The target is a BLUF domain-containing protein from Paracoccus.

Target sequence: MTSEHGPEDGLTHFLYRSNARANFTAEDLRTIVAEARNRNSSCGVTGCLHFEDGLFFQWLEGPKIALDMIIALIRNDPRHEDMTDLSYGPLTARRFADWSMRATDRHRASLLDWFASNQVSTIDRIAYAGSVSAFLVAISV

Starting antibody Fv, with VH and VL each numbered sequentially: VH: QVQLVQSGAEVKKPGSSVKVSCKASGGTFNDVVIHWVRQAPGQGLEWIGRIYPGYGKTNYNQKFKGRATITADKSTSTAYMELSSLRSEDTAVYYCAREDEVRPDTLYYWGQGTLVTVSS VL: QIQLTQSPSSLSASVGDRVTITCSASSSVRSIYWYQQKPGKAPKAWIFYTDNLASGVPSRFSGSGSGTDYTLTISSLQPEDFATYYCQQSSYDPLTFGGGTKVEIK

This is the structural model for those sequences.
């Protein structure tokens, strides 16, 4: 197997949770998704954003250099706060290859209801992150 | 900004086919979902089907399965709906509509409509 | 497939009247969308998820309901509200619409 990589180092993922700021509107959400789609398509990033009850859950995947730059932008974005990194690392295959950013909300499916019904632990961070990512894949199409 | 521009009106004979185009702008075409809806004169709205251009998947109302074909051309950001074996009851305004950025199956952005008249 | 029955099919009302339109589903749906259409124009998205107003929709509009029974209410009818209103469900394919309710000036 080759070990060579270029400036994009291979496929990487990032999953996080955060809170929307007070006074966040539906139009703000549309703006975030449109910006994400434009940015992601220009640099080979794909992913999913779920918004539910004031909470963002986002999976991003792509070349490491591009992803790290986007993560820095997300950390400084004033439209959310209390960001919690759930997962980051290498990825063997894209989970959202057909989407610059798939966007969903509770009317598509509710993550919080799904967690309640499946009694998902919030103490085990690895299991929690796995459950969030599995949910996002399941609701994307 | 999002815009959907449809091809012009068509007059067709029974038994023929029509293909209506819908050019989408203002966003990334692979991330949109395009629906087709028709409205007969003085009547209500009827869903024909949808296409996920990035994914390449289509879903059809059973009523039109076998007669309707929905396709997309990513290079031109254009969706198409073709209806074959036309009958007089297919006379309608045909709309393309695009889902909202964050709400699946919400027909938020609409084309101007394309009148298709089927007469002998 | 889910049949949506709108009532009334038409109504005449005066400016300032309270207007209620109903949409009844043949079986339970998760939510209802509402569209406004004026003659010669494409429909406009009006209410999402039963009760969320689309951008630019005046606050005199409201939506409510659950299960099979949903309503759109205009608290004080204005001249620009004379149009046909359609409900829609997307809980199950095929997406289906109600037959429409035409609101006319008295």
């Amino acid at each position: 197997m080759t070990s060579e990589h270029g400036p994009e180092d291979g496929l990487t993922h990032f999953l996080y949770r955060s809170n929307a700021r007070a006074n966040f509107t539906a139009e703000d959400l549309r703006t975030i998704v449109a910006e994400a789609r434009n940015r992601n398509s220009s640099c080979g990033v794909t992913g999913c954003l779920h918004f539910e009850d004031g909470l963002f859950f986002q999976w991003l995947e792509g070349p490491k250099i591009a992803l790290d730059m986007i993560i820095a932008l997300i950390r400084n974005d004033p439209r959310h706060e209390d960001m919690t990194d759930l997962s980051y690392g290498p990825l063997t295959a894209r989970r959202f290859a057909d989407w610059s950013m798939r966007a969903t909300d509770r009317h598509r499916a509710s993550l919080l209801d799904w967690f309640a019904s499946n009694q998902v632990s919030t103490i085990d961070r690895i299991a929690y992150a796995g459950s969030v990512s599995a949910f996002l894949v399941a609701i994307s199409v | 900004q999002v815009q959907l521009v449809q091809s012009g009106a068509e007059v067709k004979k029974p038994g023929s086919s029509v293909k209506v185009s819908c050019k989408a702008s203002g966003g990334t075409f692979n991330d949109v979902v395009i629906h087709w809806v028709r409205q007969a004169p003085g009547q209500g709205l009827e869903w024909i089907g949808r296409i996920y251009p990035g994914y390449g998947k289509t879903n059809y109302n059973q009523k039109f399965k076998g007669r309707a074909t929905i396709t997309a051309d990513k290079s031109t950001s254009t969706a198409y709906m073709e209806l074959s074996s036309l009958r007089s009851e297919d006379t309608a305004v045909y709309y393309c509509a695009r889902e909202d950025e964050v709400r699946p199956d919400t027909l938020y952005y609409w084309g101007q409509g394309t009148l298709v008249t089927v007469s002998s | 497939q889910i049949q949506l029955t709108q009532s009334p099919s038409s109504l005449s009302a005066s400016v300032g009247d309270r207007v209620t339109i109903t949409c009844s589903a043949s079986s339970s749906v998760r939510s209802i969308y509402w569209y406004q259409q004026k003659p010669g124009k494409a429909p406009k998205a009006w209410i999402f998820y039963t009760d969320n107003l689309a951008s630019g929709v005046p606050s005199r509009f409201s939506g409510s309901g659950s299960g099979t029974d949903y309503t759109l209410t205009i608290s004080s009818l204005q001249p620009e509200d004379f149009a046909t209103y359609y409900c829609q469900q997307s809980s199950y394919d095929p997406l289906t619409f109600g037959g429409g309710t035409k609101v006319e000036i008295k």

All structures and binding effects described here are computed, and none has been tested by experiment.

## Design 1: VH 33 and 52

With VH Val33 to Tyr and VH Tyr52 to Trp, the antibody is predicted to bind less readily than the starting design. Neither version has a reliable placement on the target, so contacts cannot explain how these larger CDR-H1 and CDR-H2 side chains behave. The start remains the parent, the design on which the next mutation is made.

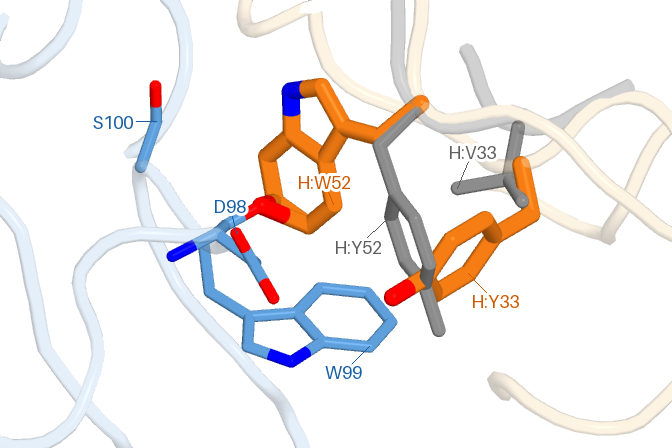
VH Val33 to Tyr and Tyr52 to Trp, with the parent overlaid on the variant's pose, old side chains in gray, new ones in orange, and target Asp98, Trp99 and Ser100 in blue. These views use one predicted model apiece and draw its polar contacts as dashes; the text follows the consensus of the predictions, so the two can differ.

## Design 2: VL 49

VL Tyr49 to Leu weakens predicted binding. It removes a ring and a hydroxyl from CDR-L2, but the poses are too uncertain to say whether either matters. Tyrosine stays.

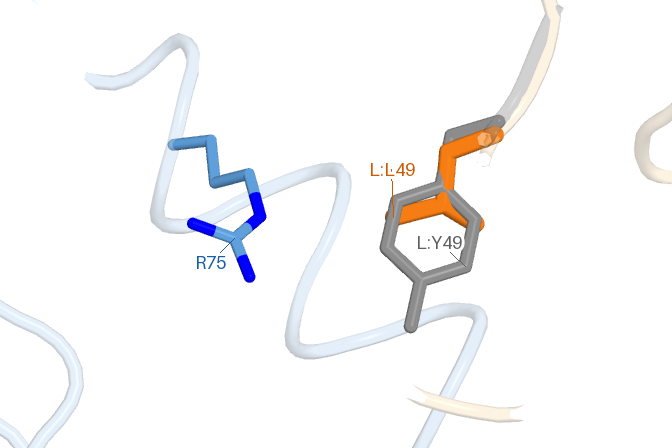
VL Tyr49 to Leu with target Arg75, the parent overlaid on the variant's pose.

## Design 3: VH 31 and 55

Upon mutating VH Asp31 to Glu and VH Tyr55 to Leu, the complex is expected to form less readily. The docking is still unresolved, and the longer CDR-H1 acid cannot be judged apart from the lost CDR-H2 ring. Neither mutation is kept.

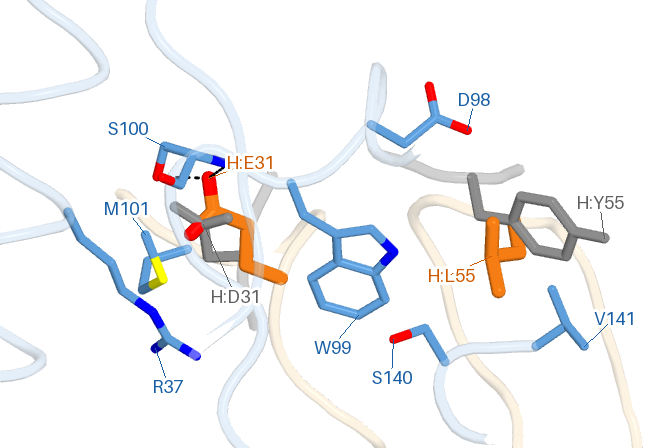
VH Asp31 to Glu and Tyr55 to Leu, with target Arg37, Asp98 through Met101, and Val141.

## Design 4: VH 28

With VH Thr28 to Asn, binding is expected to decrease relative to the parent. This exchanges a hydroxyl for an amide in CDR-H1, with no dependable pose to explain the result. The parent stands.

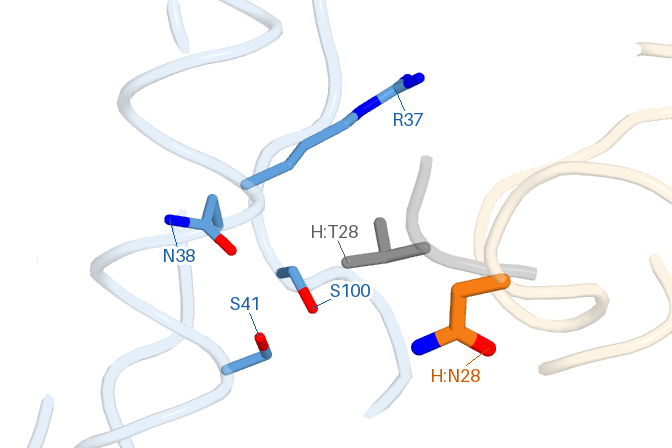
VH Thr28 to Asn, with target Arg37, Asn38, Ser41 and Ser100.

## Design 5: VH 32

VH Val32 to Tyr looks like a large improvement in predicted binding. The antibody now adopts a well-defined pose, with the new CDR-H1 tyrosine resting against Arg37 on a target helix. An aromatic ring reaches farther than valine and offers arginine a flat face, which plausibly anchors the loop. This design becomes the parent.

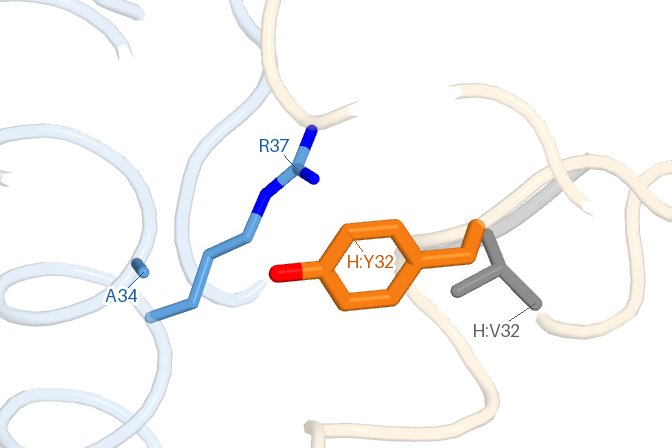
VH Val32 to Tyr, with target Ala34 and Arg37.

## Design 6: VH 31

VH Asp31 to Trp makes the modeled antibody far less sticky toward the target. In the parent, this aspartate lies against target Arg37 and Ser100. It makes a backbone hydrogen bond with the former and bonds to both the side chain and backbone of the latter. Tryptophan leaves no reliable pose, probably because a bulky ring cannot reproduce that compact polar network. Aspartate stays.

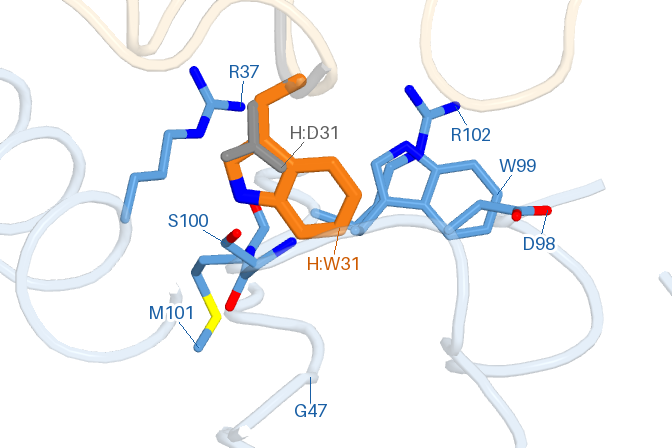
VH Asp31 to Trp overlaid on the parent's pose, with target Arg37 and Asp98 through Arg102.

## Design 7: VH 55

Carrying VH Tyr55 to Trp, the antibody is predicted to bind about as before. Tyrosine sits against Asp98 and Trp99 in a target loop, whereas tryptophan meets target Val141. One contact patch appears to replace another without net benefit, and the parent is retained.

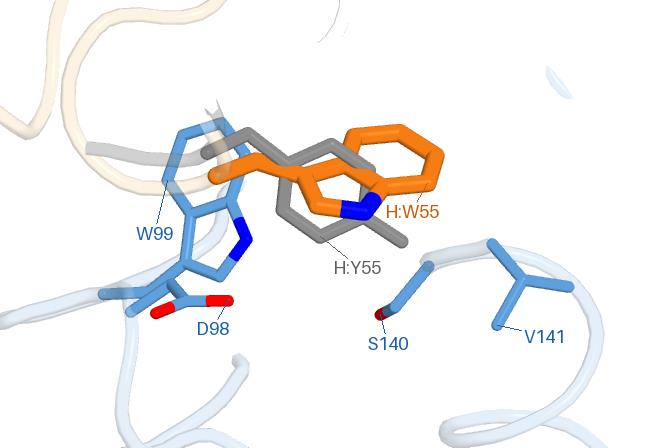
VH Tyr55 to Trp, with target Asp98, Trp99, Ser140 and Val141.

## Design 8: VH 28

VH Thr28 to Asn, now alongside VH Tyr32, again weakens predicted binding. Threonine's packing against target Arg37 gives way to a hydrogen bond with target Ser100. Although VH Tyr52 gains contact with target Val141, VH Tyr32, Asp100 and Glu101 lose their packing against target Arg37, Arg30 and Ala34, respectively. VH Arg98 also comes near the like-charged target Arg37. These costs seem to outweigh the new bond, and threonine stays.

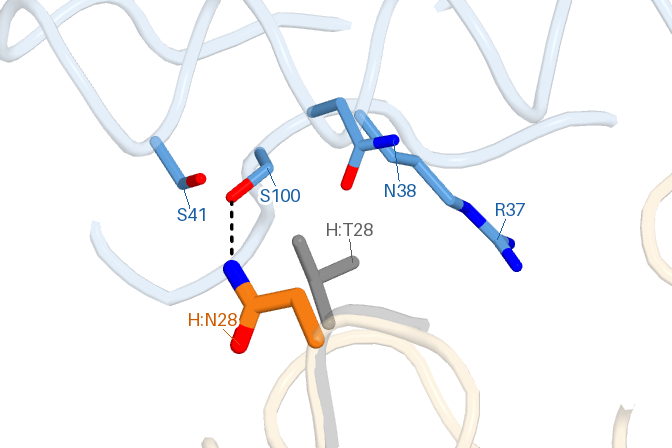
VH Thr28 to Asn, shown with target Arg37, Asn38, Ser41 and Ser100.

## Design 9: VH 101 and 108

After VH Glu101 to Asn and VH Tyr108 to Ala, the complex is predicted to form far less readily. In the parent's CDR-H3, the glutamate forms a salt bridge with target Arg30 and lies along Arg30, Val33 and Ala34, while the tyrosine leans on the same arginine. The variant has no dependable pose. Losing both charge pairing and packing is a likely cause, though the two mutations cannot be separated here. Both are dropped.

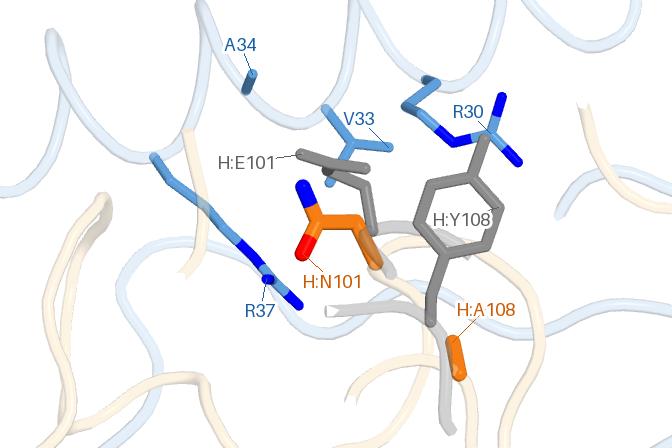
VH Glu101 to Asn and Tyr108 to Ala, with target Arg30, Val33, Ala34 and Arg37.

## Design 10: VH 55

With VH Tyr55 to Gly, binding is expected to increase over the parent. Packing against target Asp98 and Trp99 shrinks to a glancing touch on Asp98, so contacts alone do not explain the gain. Glycine may let CDR-H2 adopt a more comfortable backbone shape. The mutation is carried forward.

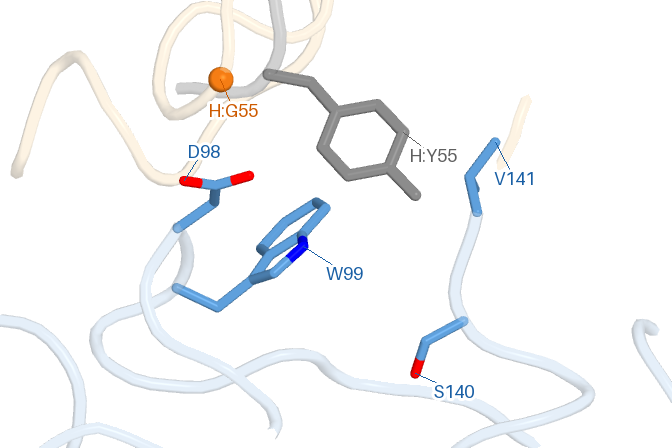
VH Tyr55 to Gly, with target Asp98, Trp99, Ser140 and Val141.

## Design 11: VH 52 and 54

VH Tyr52 to Ser with VH Gly54 to Lys looks like a large step backward in predicted binding. In the parent, the tyrosine rests on target Trp99 and the glycine grazes target Asp98. The variant cannot be placed reliably. Lost aromatic packing, a long charged side chain crowding CDR-H2, or both could be responsible. The parent stands.

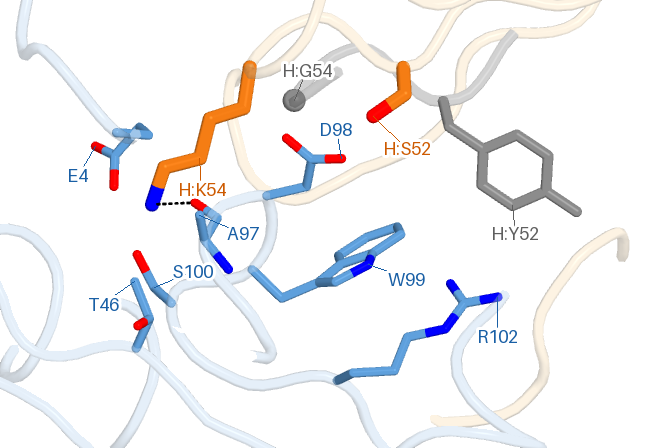
VH Tyr52 to Ser and Gly54 to Lys, with target Ala97 through Ser100 and Arg102.

## Design 12: VH 102

VH Val102 to Ile leaves the modeled antibody about as sticky as before. Valine in CDR-H3 already sits against target Leu29, Arg30 and Val33, and isoleucine extends that contact to Ala26. This helical patch seems to accept either branched hydrophobe without rewarding the extra reach. Valine is retained.

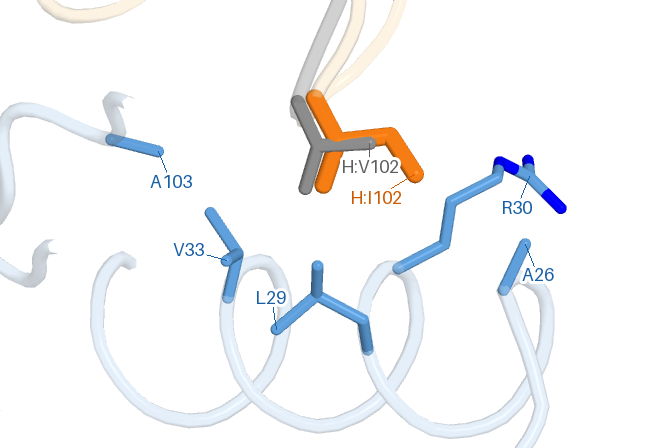
VH Val102 to Ile, with target Ala26, Leu29, Arg30, Val33 and Ala103.

## Design 13: VH 108

Given VH Tyr108 to Asp, the antibody is predicted to bind less readily. Tyrosine only brushes target Arg30 in this parent, and aspartate makes no lasting contact despite its complementary charge. VH Asp31 and Glu99 gain salt bridges to target Arg37 and Arg102, respectively. However, target Arg37 loses its backbone hydrogen bond with VH Asp31 and its packing with VH Tyr32, and VH Glu101 stops packing against target Arg30. The tyrosine may help position the surrounding loops, and it stays.

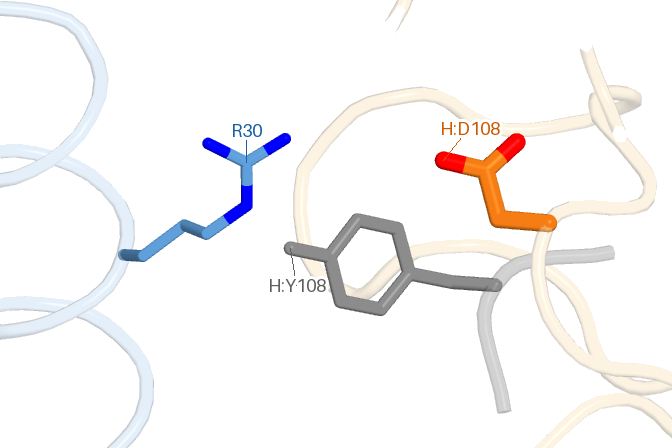
VH Tyr108 to Asp, with target Arg30.

## Design 14: VH 104 and 106

Upon mutating VH Pro104 to Ser and VH Thr106 to Tyr, the complex is expected to form more readily. Neither original CDR-H3 residue holds a persistent target contact. The serine just reaches target Arg108, and the tyrosine has no stable target partner.

Elsewhere, VH Glu101 gains a backbone hydrogen bond with target Arg37, VH Arg103 settles against target Arg30, and VL Tyr49 meets target Asp105. This suggests an indirect benefit through loop shape, which cannot be credited to either mutation alone. Both join the parent.

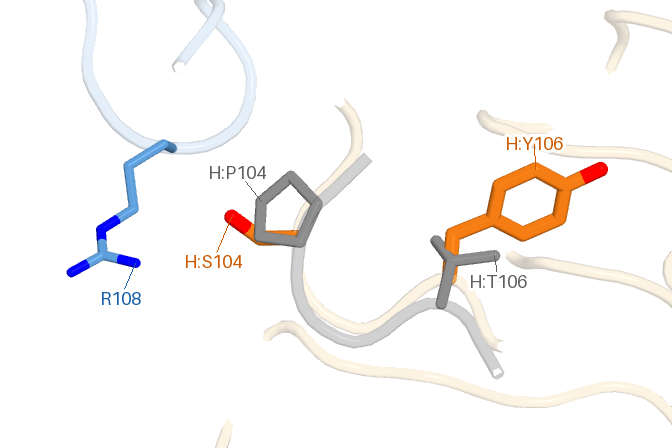
VH Pro104 to Ser and Thr106 to Tyr, with target Arg108.

## Design 15: VH 31 and 52

With VH Asp31 to Gly and VH Tyr52 to Gln, binding is expected to fall far below the parent's. The aspartate hydrogen-bonds with target Arg37, Ser100 and the Met101 backbone, and the tyrosine lies against target Trp99 and Val141. Without them the pose becomes uncertain, plausibly because a polar anchor and an aromatic one disappear together. Neither mutation is kept.

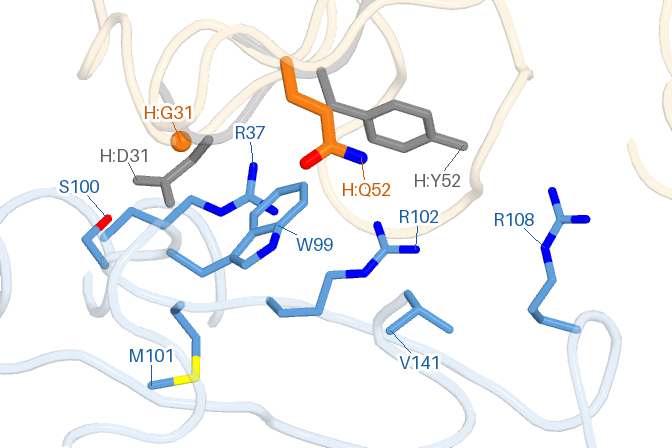
VH Asp31 to Gly and Tyr52 to Gln, with target Arg37, Trp99 through Arg102, and Val141.

## Design 16: VH 27

VH Gly27 to Gln looks like a wash for predicted binding. A faint CDR-H1 contact with target Asn38 becomes fuller packing, perhaps too little to repay the cost of ordering a flexible side chain. Glycine stays.

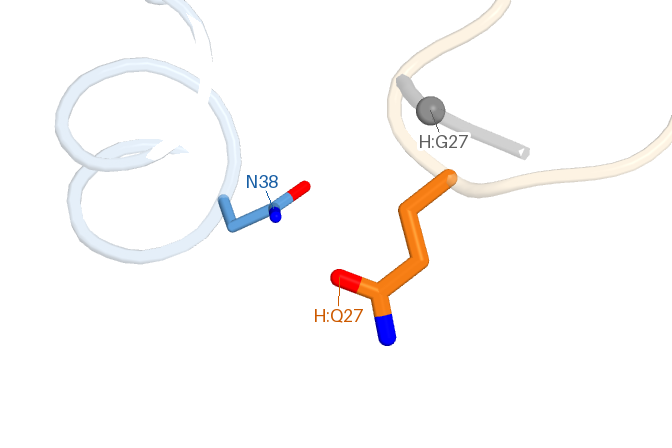
VH Gly27 to Gln, with target Asn38.

## Design 17: VH 100

VH Asp100 to Phe renders the modeled antibody much less sticky. A CDR-H3 salt bridge to target Arg30 becomes simple packing, and VH Val102, Arg103 and Tyr108 all lose their packing against that arginine. New contacts do not compensate: VH Tyr32 hydrogen-bonds to target Arg37, VH Glu99 pairs with target Arg102, and VH Val102 reaches target Ala103. The aspartate probably holds the arginine where the rest of the loop can gather around it. The mutation is dropped.

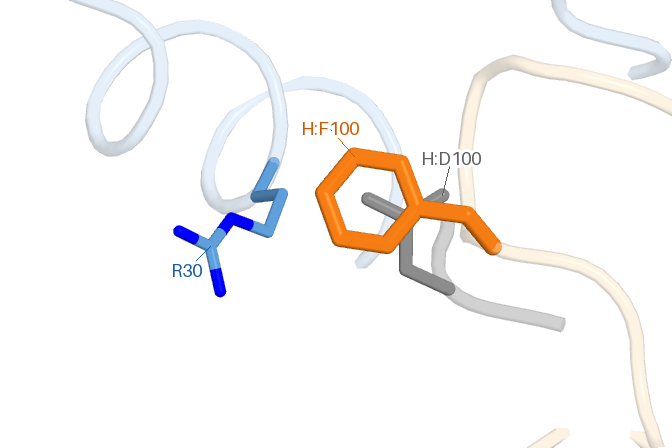
VH Asp100 to Phe, with target Arg30.

## What the predictions favor

Design 14 is the best overall, with a confidently modeled interface and far better predicted binding than the start. It carries VH Val32 to Tyr, Tyr55 to Gly, Pro104 to Ser and Thr106 to Tyr.

Its sequence: VH: QVQLVQSGAEVKKPGSSVKVSCKASGGTFNDYVIHWVRQAPGQGLEWIGRIYPGGGKTNYNQKFKGRATITADKSTSTAYMELSSLRSEDTAVYYCAREDEVRSDYLYYWGQGTLVTVSS VL: QIQLTQSPSSLSASVGDRVTITCSASSSVRSIYWYQQKPGKAPKAWIFYTDNLASGVPSRFSGSGSGTDYTLTISSLQPEDFATYYCQQSSYDPLTFGGGTKVEIK

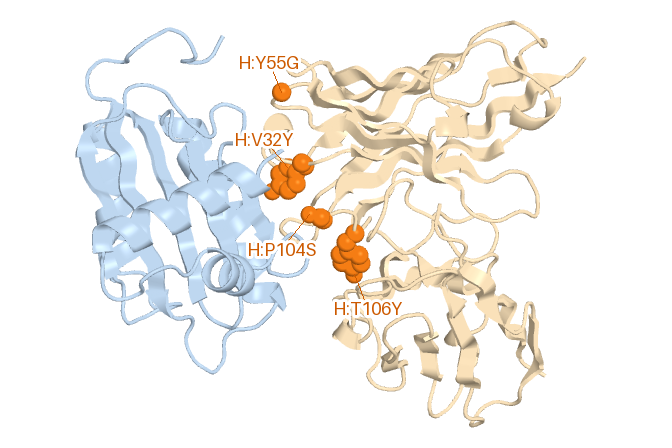
The whole final complex, with the target in pale blue, the antibody in pale orange, and side chains that differ from the start as orange spheres.

The predictions favor a binder that surrounds two arginines on the target's helix. Target Arg30 takes acids at VH 100 and 101, supported by packing from VH Arg103 and Tyr108 and a hydrogen bond from VH Tyr109. Beside it, valine or isoleucine at VH 102 covers target Leu29 and Val33. Target Arg37 favors tyrosine at VH 32, threonine at VH 28 and aspartate at VH 31, which also ties in target Ser100 and Met101.

Around that core, the models favor keeping VH Tyr52 against target Trp99 and Val141, glycine at VH 55, and the VH Ser104 and Tyr106 pair. VL Tyr49 hydrogen-bonds to target Asp105 and lies against target His107, whose backbone bonds to VL Arg30.

The predictions argue against large aromatics at VH 31 or 100, asparagine at VH 28 and aspartate at VH 108. Replacing VH Tyr52 or Glu101 also looks risky, although that evidence comes only from paired mutations. Extra bulk at VH 27, 55 or 102 brings no clear predicted gain, and new contacts elsewhere do not appear to make up for a looser hold on the two target arginines.